# Mutating a minibinder against D-ribose pyranase

The starting design was a helical minibinder of 81 residues that rested its first and fourth helices against D-ribose pyranase from Acidaminobacter.

Target sequence: MSRNPILNAELNAALSKVGAGDRVALIAARFPAPEGVEVIDLALCDGVPSFKTAFELLVMQLDVDQVTRTEELEKQSPELQKLIEAQTEAVGAKLEALTYRQFKVLAKTARFAVRVGETEVQASVIIREREV

Starting binder: MSELEREYFARFQRVLLKRYYRDLKENGASEEHLEYVKELIENPPFKSPEELREFIKGIEDEKMRKKYLAQLEMYERLISQ

Computed backbone of the complex, before any changes:
Amino acid sequence: MSRNPILNAELNAALSKVGAGDRVALIAARFPAPEGVEVIDLALCDGVPSFKTAFELLVMQLDVDQVTRTEELEKQSPELQKLIEAQTEAVGAKLEALTYRQFKVLAKTARFAVRVGETEVQASVIIREREV
Amino acid sequence: MSELEREYFARFQRVLLKRYYRDLKENGASEEHLEYVKELIENPPFKSPEELREFIKGIEDEKMRKKYLAQLEMYERLISQ
């Protein structure tokens, strides 16, 4: 029997409100919360929920055209860099990079942020719903 | 299927169909074909992953067919946990 992959009511409600051109941040547990942005905090413990699971769930629910990562990610976590590249390509989105400082500025424009149990700060992305 | 499950699947199939529409447009599909797929996006007709799978299997372009089967398989893995 199939089940809804997202059980969290707050996240489901937030996703239903995402419109053309909106950004959603997916942030690591230790990533500083973007000022003025609603945070849907799913972090339970180290590694739970994983960045991978959260990223997959989001890109199946949003018509993503752009994924932004930090420039620092490649050096800090080559494995997560490869994961983000593969999933972004699989859904036909563009992968962009910003410095950590620039990434934090862009994150303030997100409609909301989803916080997960990933402890690597650079394991964060900003995804954008296609404009039109 | 619960209302929440139906809503999630409806959104997933819309996203998949939007990606398919854009692939067709980039590959020069006829206006009639594009309008057909646009109608599917506006009123997603598939009631289950099995119905969506049969639609994807009918896609003639092998590269597109494999691409959208992979996205459906990702969905199926997540709902089976």

Along binder helix 1, Leu4 and Tyr8 met the target's N-terminal loop, while Arg11, Phe12, Val15, Lys18, Arg19 and Arg22 followed the target's Val59 to Asp63 stretch, where a helix gave way to a loop. Binder helix 4 laid Met74, Tyr75 and Leu78 around target Met60.

All structures and mutation effects here came from comparing computed models, and none was measured. Each candidate carried a binder mutation and was compared with the reference, the best design up to that point.

## p.Arg11Glu

Predicted affinity decreased with p.Arg11Glu. In helix 1, the arginine had lain against target Gln61 and hydrogen-bonded to it. The glutamate candidate could not be placed reliably, so its contacts were unknown. A shorter, acidic side chain probably could not replace arginine's reach and hydrogen-bond donors.

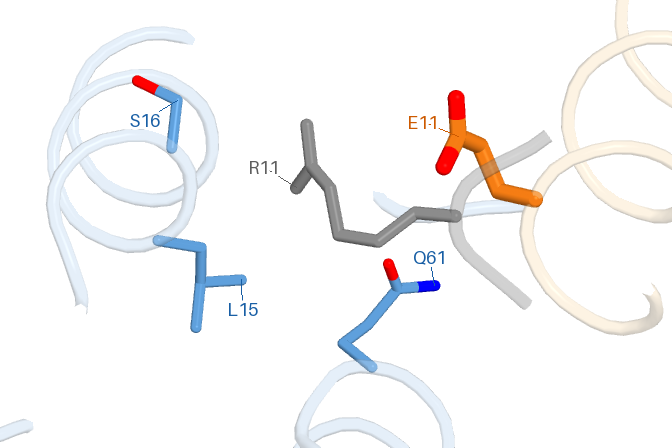
Binder p.Arg11Glu, with the old side chain in gray, the new one in orange, and target Leu15, Ser16 and Gln61 in blue. Dashes in these pictures mark polar contacts in a single prediction; some don't hold up in repeat predictions, and the text doesn't count them.

## p.Phe12Met

The mutation p.Phe12Met left computed binding about level. Both side chains reached from helix 1 to target Met60, although the Leu4 packing against target Asn4 and the contacts of binder Tyr75 and Leu78 with Met60 disappeared. A flexible hydrophobic group apparently served about as well as a ring.

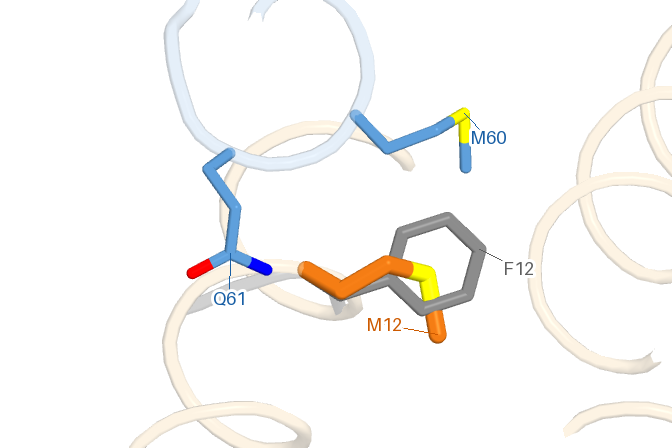
Binder p.Phe12Met beside target Met60 and Gln61.

## p.Arg19Asn

A predicted loss followed p.Arg19Asn. This helix 1 arginine had hydrogen-bonded to the backbone of target Val59 and Leu62 and leaned on target Val91. The candidate's placement was uncertain, but asparagine plausibly could not reproduce the way a long, guanidinium-tipped side chain bridges backbone carbonyls.

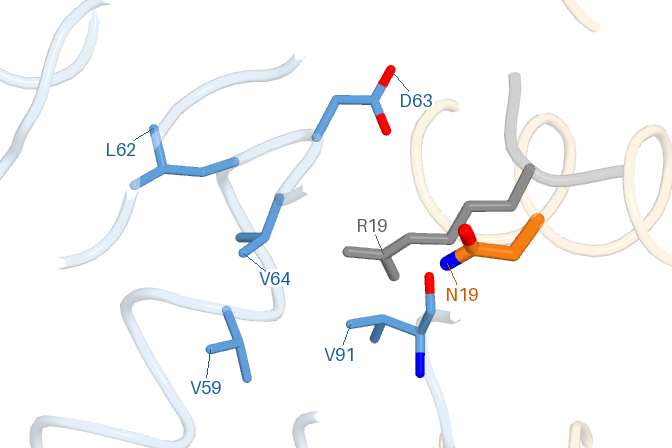
Binder p.Arg19Asn with target Val59, Leu62, Asp63, Val64 and Val91.

## p.Leu4His

Predicted affinity hardly moved with p.Leu4His. Near the start of helix 1, histidine kept leucine's contact with target Asn4 but lost the backbone hydrogen bond to it. That bond seemed to contribute little in this arrangement.

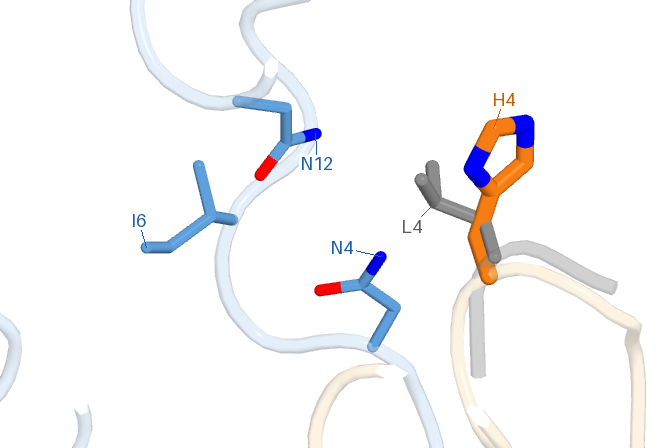
Binder p.Leu4His near target Asn4, Ile6 and Asn12.

## p.Glu5Leu

The mutation p.Glu5Leu was computed to be neutral. The helix 1 glutamate had only grazed target Ser2 and Asn4. Leucine settled against both, and binder Met74 gained a contact with target Gln87, so added contact alone did not ensure a predicted gain.

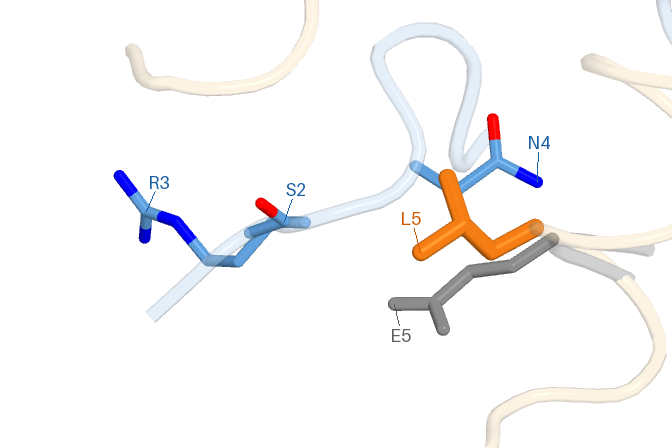
Binder p.Glu5Leu beside target Ser2, Arg3 and Asn4.

## p.Gln71Leu

Computed binding stayed about the same with p.Gln71Leu. In helix 4, glutamine had hydrogen-bonded to the backbone of target Ala90, whereas leucine simply rested against that residue. Either the packing compensated or the bond had been worth little.

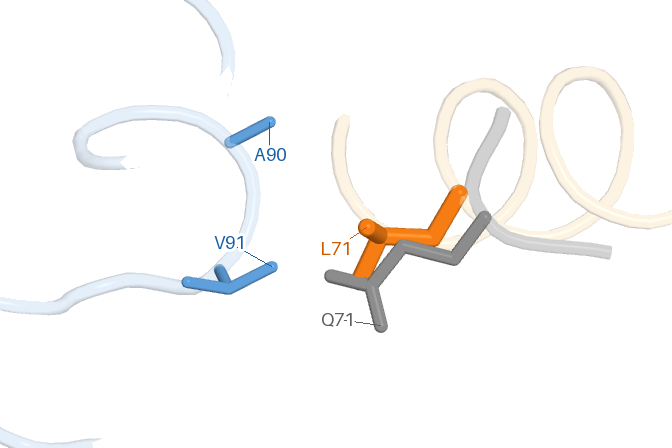
Binder p.Gln71Leu with target Ala90 and Val91.

## p.Arg22Asp

With p.Arg22Asp, computed binding went down. The helix 1 arginine had formed a salt bridge with target Asp63 while touching the like-charged target Arg130. Aspartate might have suited Arg130, but no dependable binding arrangement emerged. Trading attraction to Asp63 for repulsion was the likely cost.

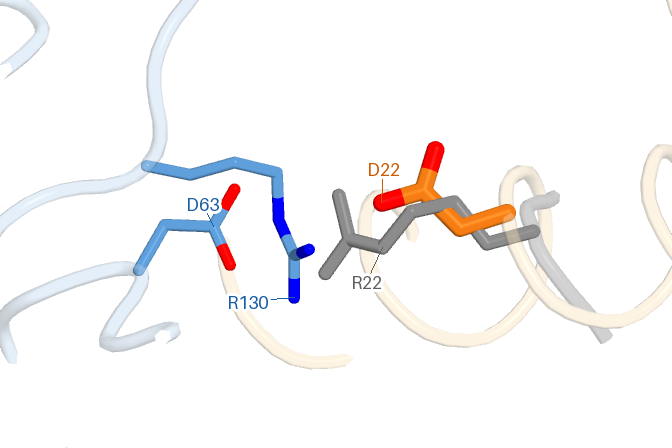
Binder p.Arg22Asp with target Asp63 and Arg130.

## p.Val15Ile

The p.Val15Ile candidate showed no clear change in predicted affinity. Valine in helix 1 had sat against target Leu62 and Asp63, and isoleucine kept both contacts while also reaching target Gln61. The site appeared to accept one more carbon without rewarding it.

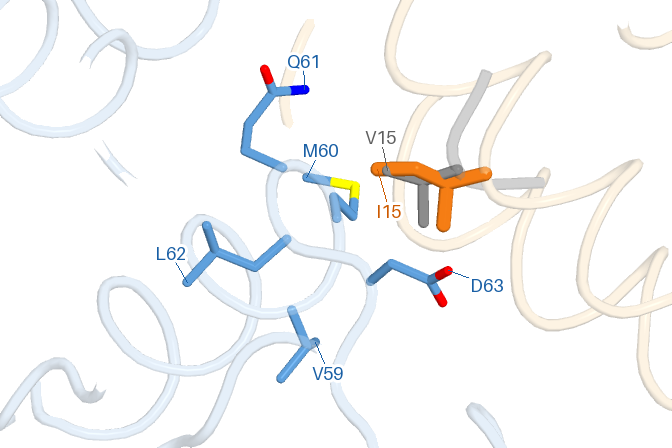
Binder p.Val15Ile along target Val59 to Asp63.

## p.Gln71Asn

Neither a predicted gain nor a loss came from p.Gln71Asn. The shorter amide lost the hydrogen bond to target Ala90 and scarcely reached it, while binder Tyr8 gained a bond to the backbone of target Leu57. Together with the leucine result, this suggested that the Ala90 bond was dispensable. The starting design remained the reference.

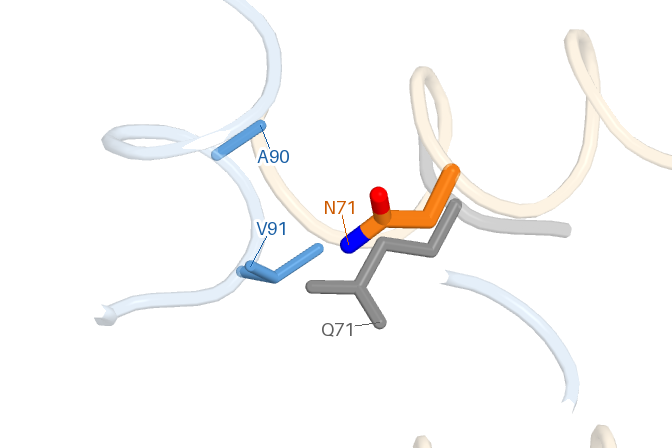
Binder p.Gln71Asn near target Ala90 and Val91.

## p.Tyr8Leu

Predicted affinity increased greatly with p.Tyr8Leu, and this candidate became the reference. The helix 1 tyrosine had contacted target Asn4, Pro5, Ile6 and Gln61. Leucine kept Ile6 and Gln61, including the backbone hydrogen bond to the latter, and exchanged Asn4 and Pro5 for target Asn12.

Its neighbors also engaged target Asn12: binder Leu4 touched it, and binder Glu7 and Arg11 hydrogen-bonded to it. Meanwhile, binder Leu4 and Ile79 lost their packing with target Asn4 and Pro5, respectively, and binder Gln71 lost its bond to target Ala90. The smaller side chain probably let helix 1 settle toward Asn12, which would explain how a nonpolar mutation created polar contacts.

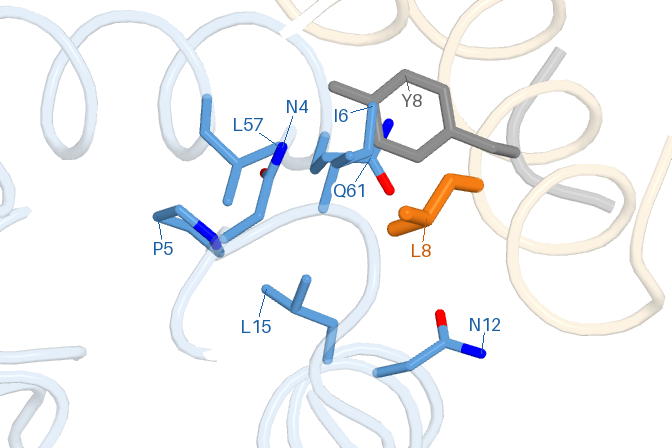
Binder p.Tyr8Leu among target Asn4, Pro5, Ile6, Asn12 and Gln61.

## p.Leu4Trp

The mutation p.Leu4Trp was computed to be unfavorable. In the new reference, this helix 1 leucine lay against target Leu7, Ala9 and Asn12, whereas tryptophan met target Asn4, Ile6 and Leu7. Binder Leu8 also lost Asn12, binder Tyr75 and Ile79 lost Ile6, and binder Met74 gained target Gln87. The bulky indole may have fitted poorly beside the target helix carrying Asn12.

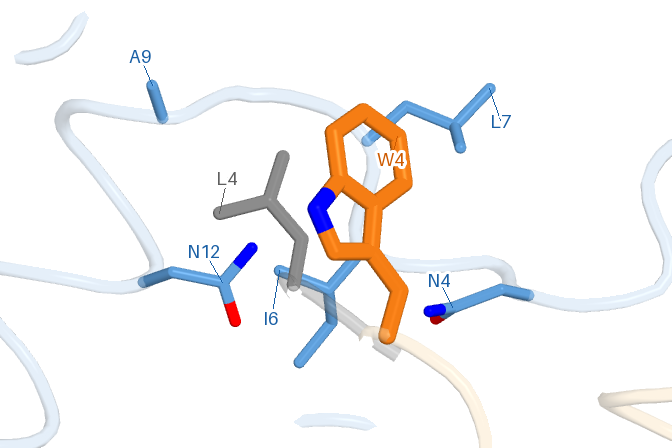
Binder p.Leu4Trp with target Asn4, Ile6, Leu7, Ala9 and Asn12.

## p.Val15Phe

A large predicted loss accompanied p.Val15Phe. Valine had fitted against target Leu62 and Asp63, and the phenylalanine candidate gave no trustworthy complex. Since isoleucine had been tolerated earlier, this spot on helix 1 probably had room for a branched aliphatic group but not an aromatic ring.

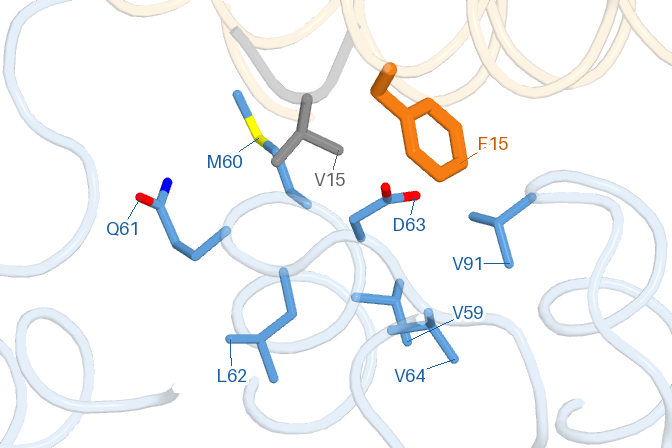
Binder p.Val15Phe with target Val59 to Val64 and Val91.

## p.Lys18Val

Computed binding went down sharply with p.Lys18Val. The helix 1 lysine had only brushed target Asp63 in the reference, and the candidate's position was unresolved, so contacts did not explain the size of the effect. Lost positive charge near Asp63 and valine's low helix propensity were both possible causes.

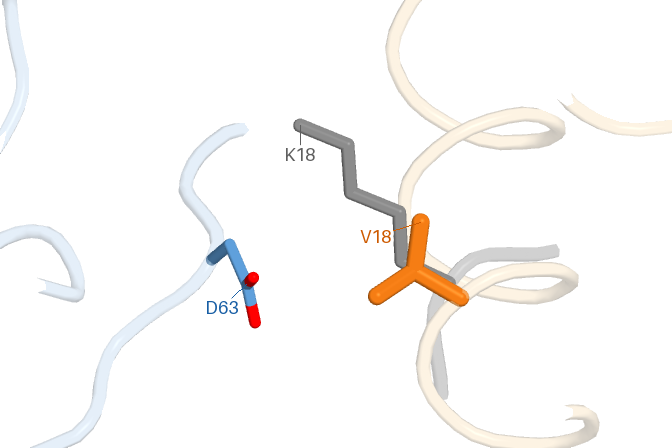
Binder p.Lys18Val beside target Asp63.

## p.Arg19Lys

Predicted affinity decreased steeply with p.Arg19Lys. Arginine had bonded to the backbone of target Val59 and Leu62 and touched target Val91, while the lysine candidate could not be positioned with certainty. Lysine preserved the charge, so the result pointed to a need for the guanidinium group's reach and spread of donors.

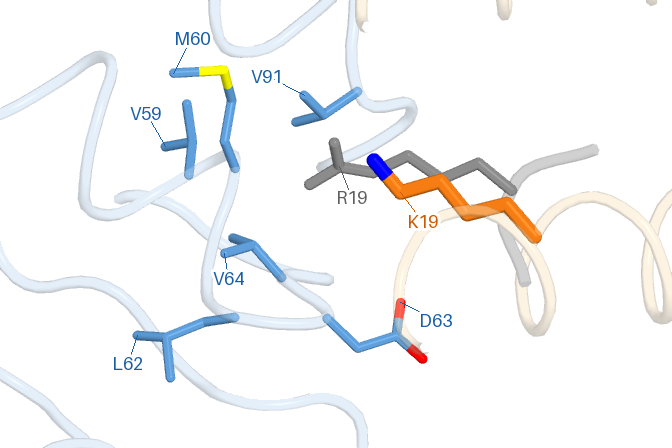
Binder p.Arg19Lys near target Val59, Leu62, Asp63 and Val91.

## p.Met74Thr

The mutation p.Met74Thr brought a predicted gain and joined Leu8 in the reference. Methionine in helix 4 had contacted target Glu56 and Met60, and threonine kept only Glu56. Binder Leu8 lost target Asn12, and binder Tyr75 and Ile79 lost target Ile6. These losses did not explain the improvement, although a small polar side chain may have been a better neighbor for the charged glutamate.

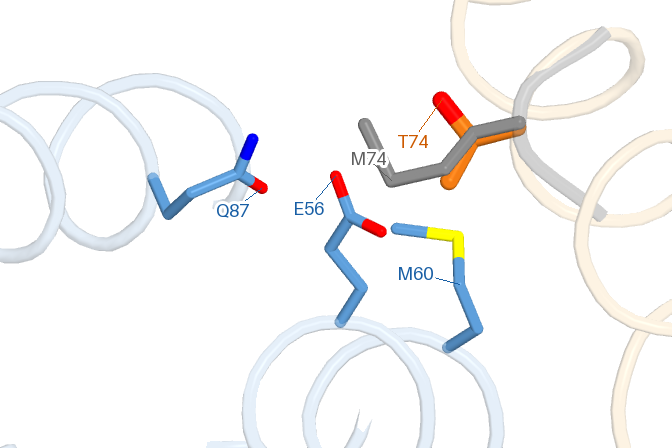
Binder p.Met74Thr with target Glu56, Met60 and Gln87.

## p.Arg19Phe

The mutation p.Arg19Phe was computed to be strongly unfavorable. No reliable arrangement was found, and a phenyl ring had no donors to replace arginine's bonds to the backbone of target Val59 and Leu62. With asparagine and lysine also disfavored, the position appeared to need arginine's particular geometry.

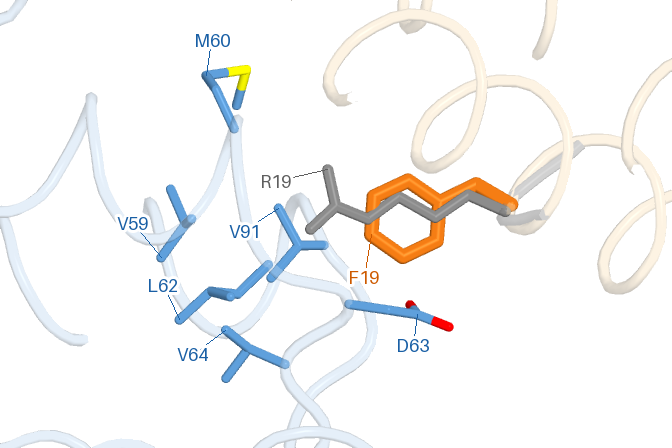
Binder p.Arg19Phe, overlaid on the earlier design's pose, with target Val59, Leu62, Asp63 and Val91.

## p.Tyr75Phe

Computed binding went up with p.Tyr75Phe, which was carried into the reference. Both rings made only marginal contact from helix 4 to target Gln61, so local contacts offered no explanation. Binder Leu8 did regain target Asn12. Removing the hydroxyl may have subtly changed the binder's seating or spared the cost of partly burying a polar group.

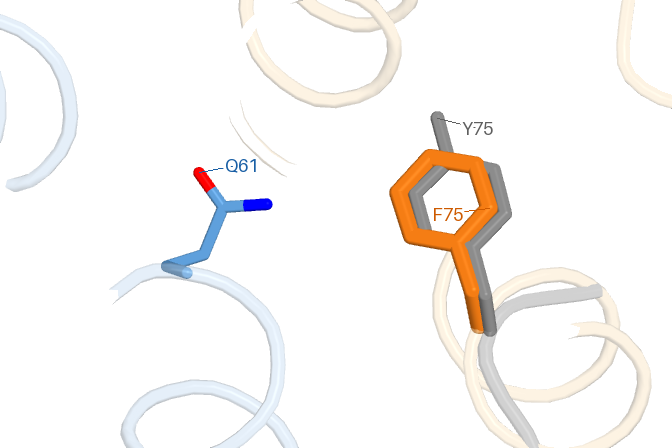
Binder p.Tyr75Phe beside target Gln61.

## p.Gln81Met

Predicted affinity was essentially unchanged by p.Gln81Met, and the reference was retained. In the binder's terminal loop, glutamine had skimmed target Arg3 and Asn4, whereas methionine lay against target Thr53. A contact from a presumably mobile chain end seemed to add little.

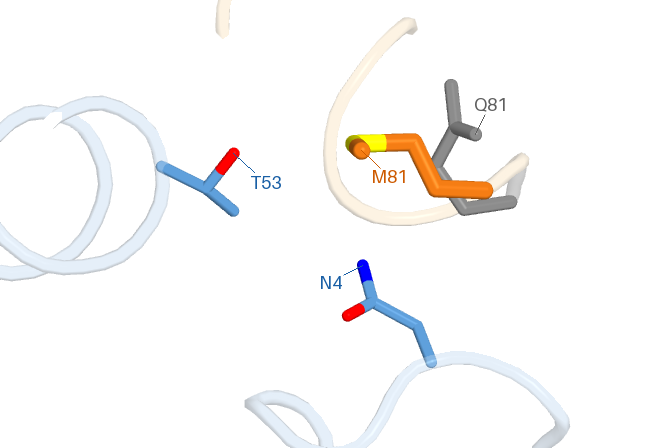
Binder p.Gln81Met with target Asn4 and Thr53.

## p.Tyr8Leu + p.Met74Thr + p.Tyr75Phe

The best design overall carried p.Tyr8Leu + p.Met74Thr + p.Tyr75Phe. It showed a large predicted gain over the start, and its interface was modelled with confidence.

Final binder: MSELERELFARFQRVLLKRYYRDLKENGASEEHLEYVKELIENPPFKSPEELREFIKGIEDEKMRKKYLAQLETFERLISQ

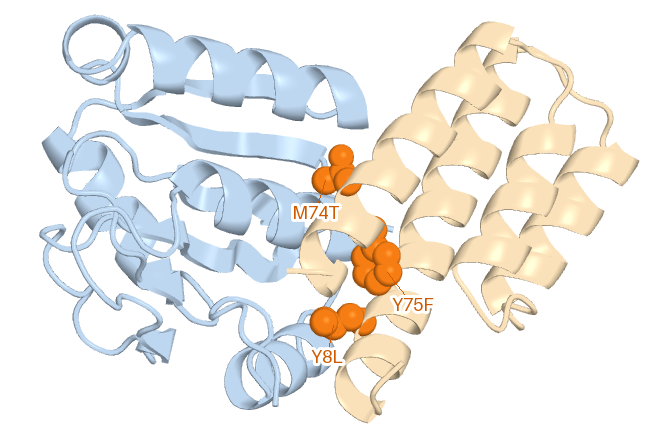
The whole final complex, with the target in pale blue, the binder in pale orange, and the mutated Leu8, Thr74 and Phe75 side chains as orange spheres.

## What the predictions favored

Binder helix 1 carried most of the interface, and the predictions favored keeping its interface arginines. In the final model, binder Arg11 hydrogen-bonded to target Asn12, Ser16 and Gln61, with binder Glu7 also bonding to Asn12. Binder Arg19 held the backbone of target Val59 and Leu62 and, like binder Arg22, formed a salt bridge with target Asp63, which binder Lys18 also touched.

Around these polar contacts, the predictions favored modest aliphatic side chains on the binder: leucine at positions 4 and 8, and valine or isoleucine at 15. Position 12 accepted phenylalanine or methionine against target Met60. On binder helix 4, threonine was preferred at 74 and phenylalanine at 75, while the untested Leu78 covered target Glu56 and Leu57. The mutations tried at binder positions 5, 71 and 81 mattered little.

The predictions argued against acidic residues at binder positions 11 and 22, large aromatic groups at 4, 8 and 15, valine at 18, and every replacement tried for Arg19, even lysine.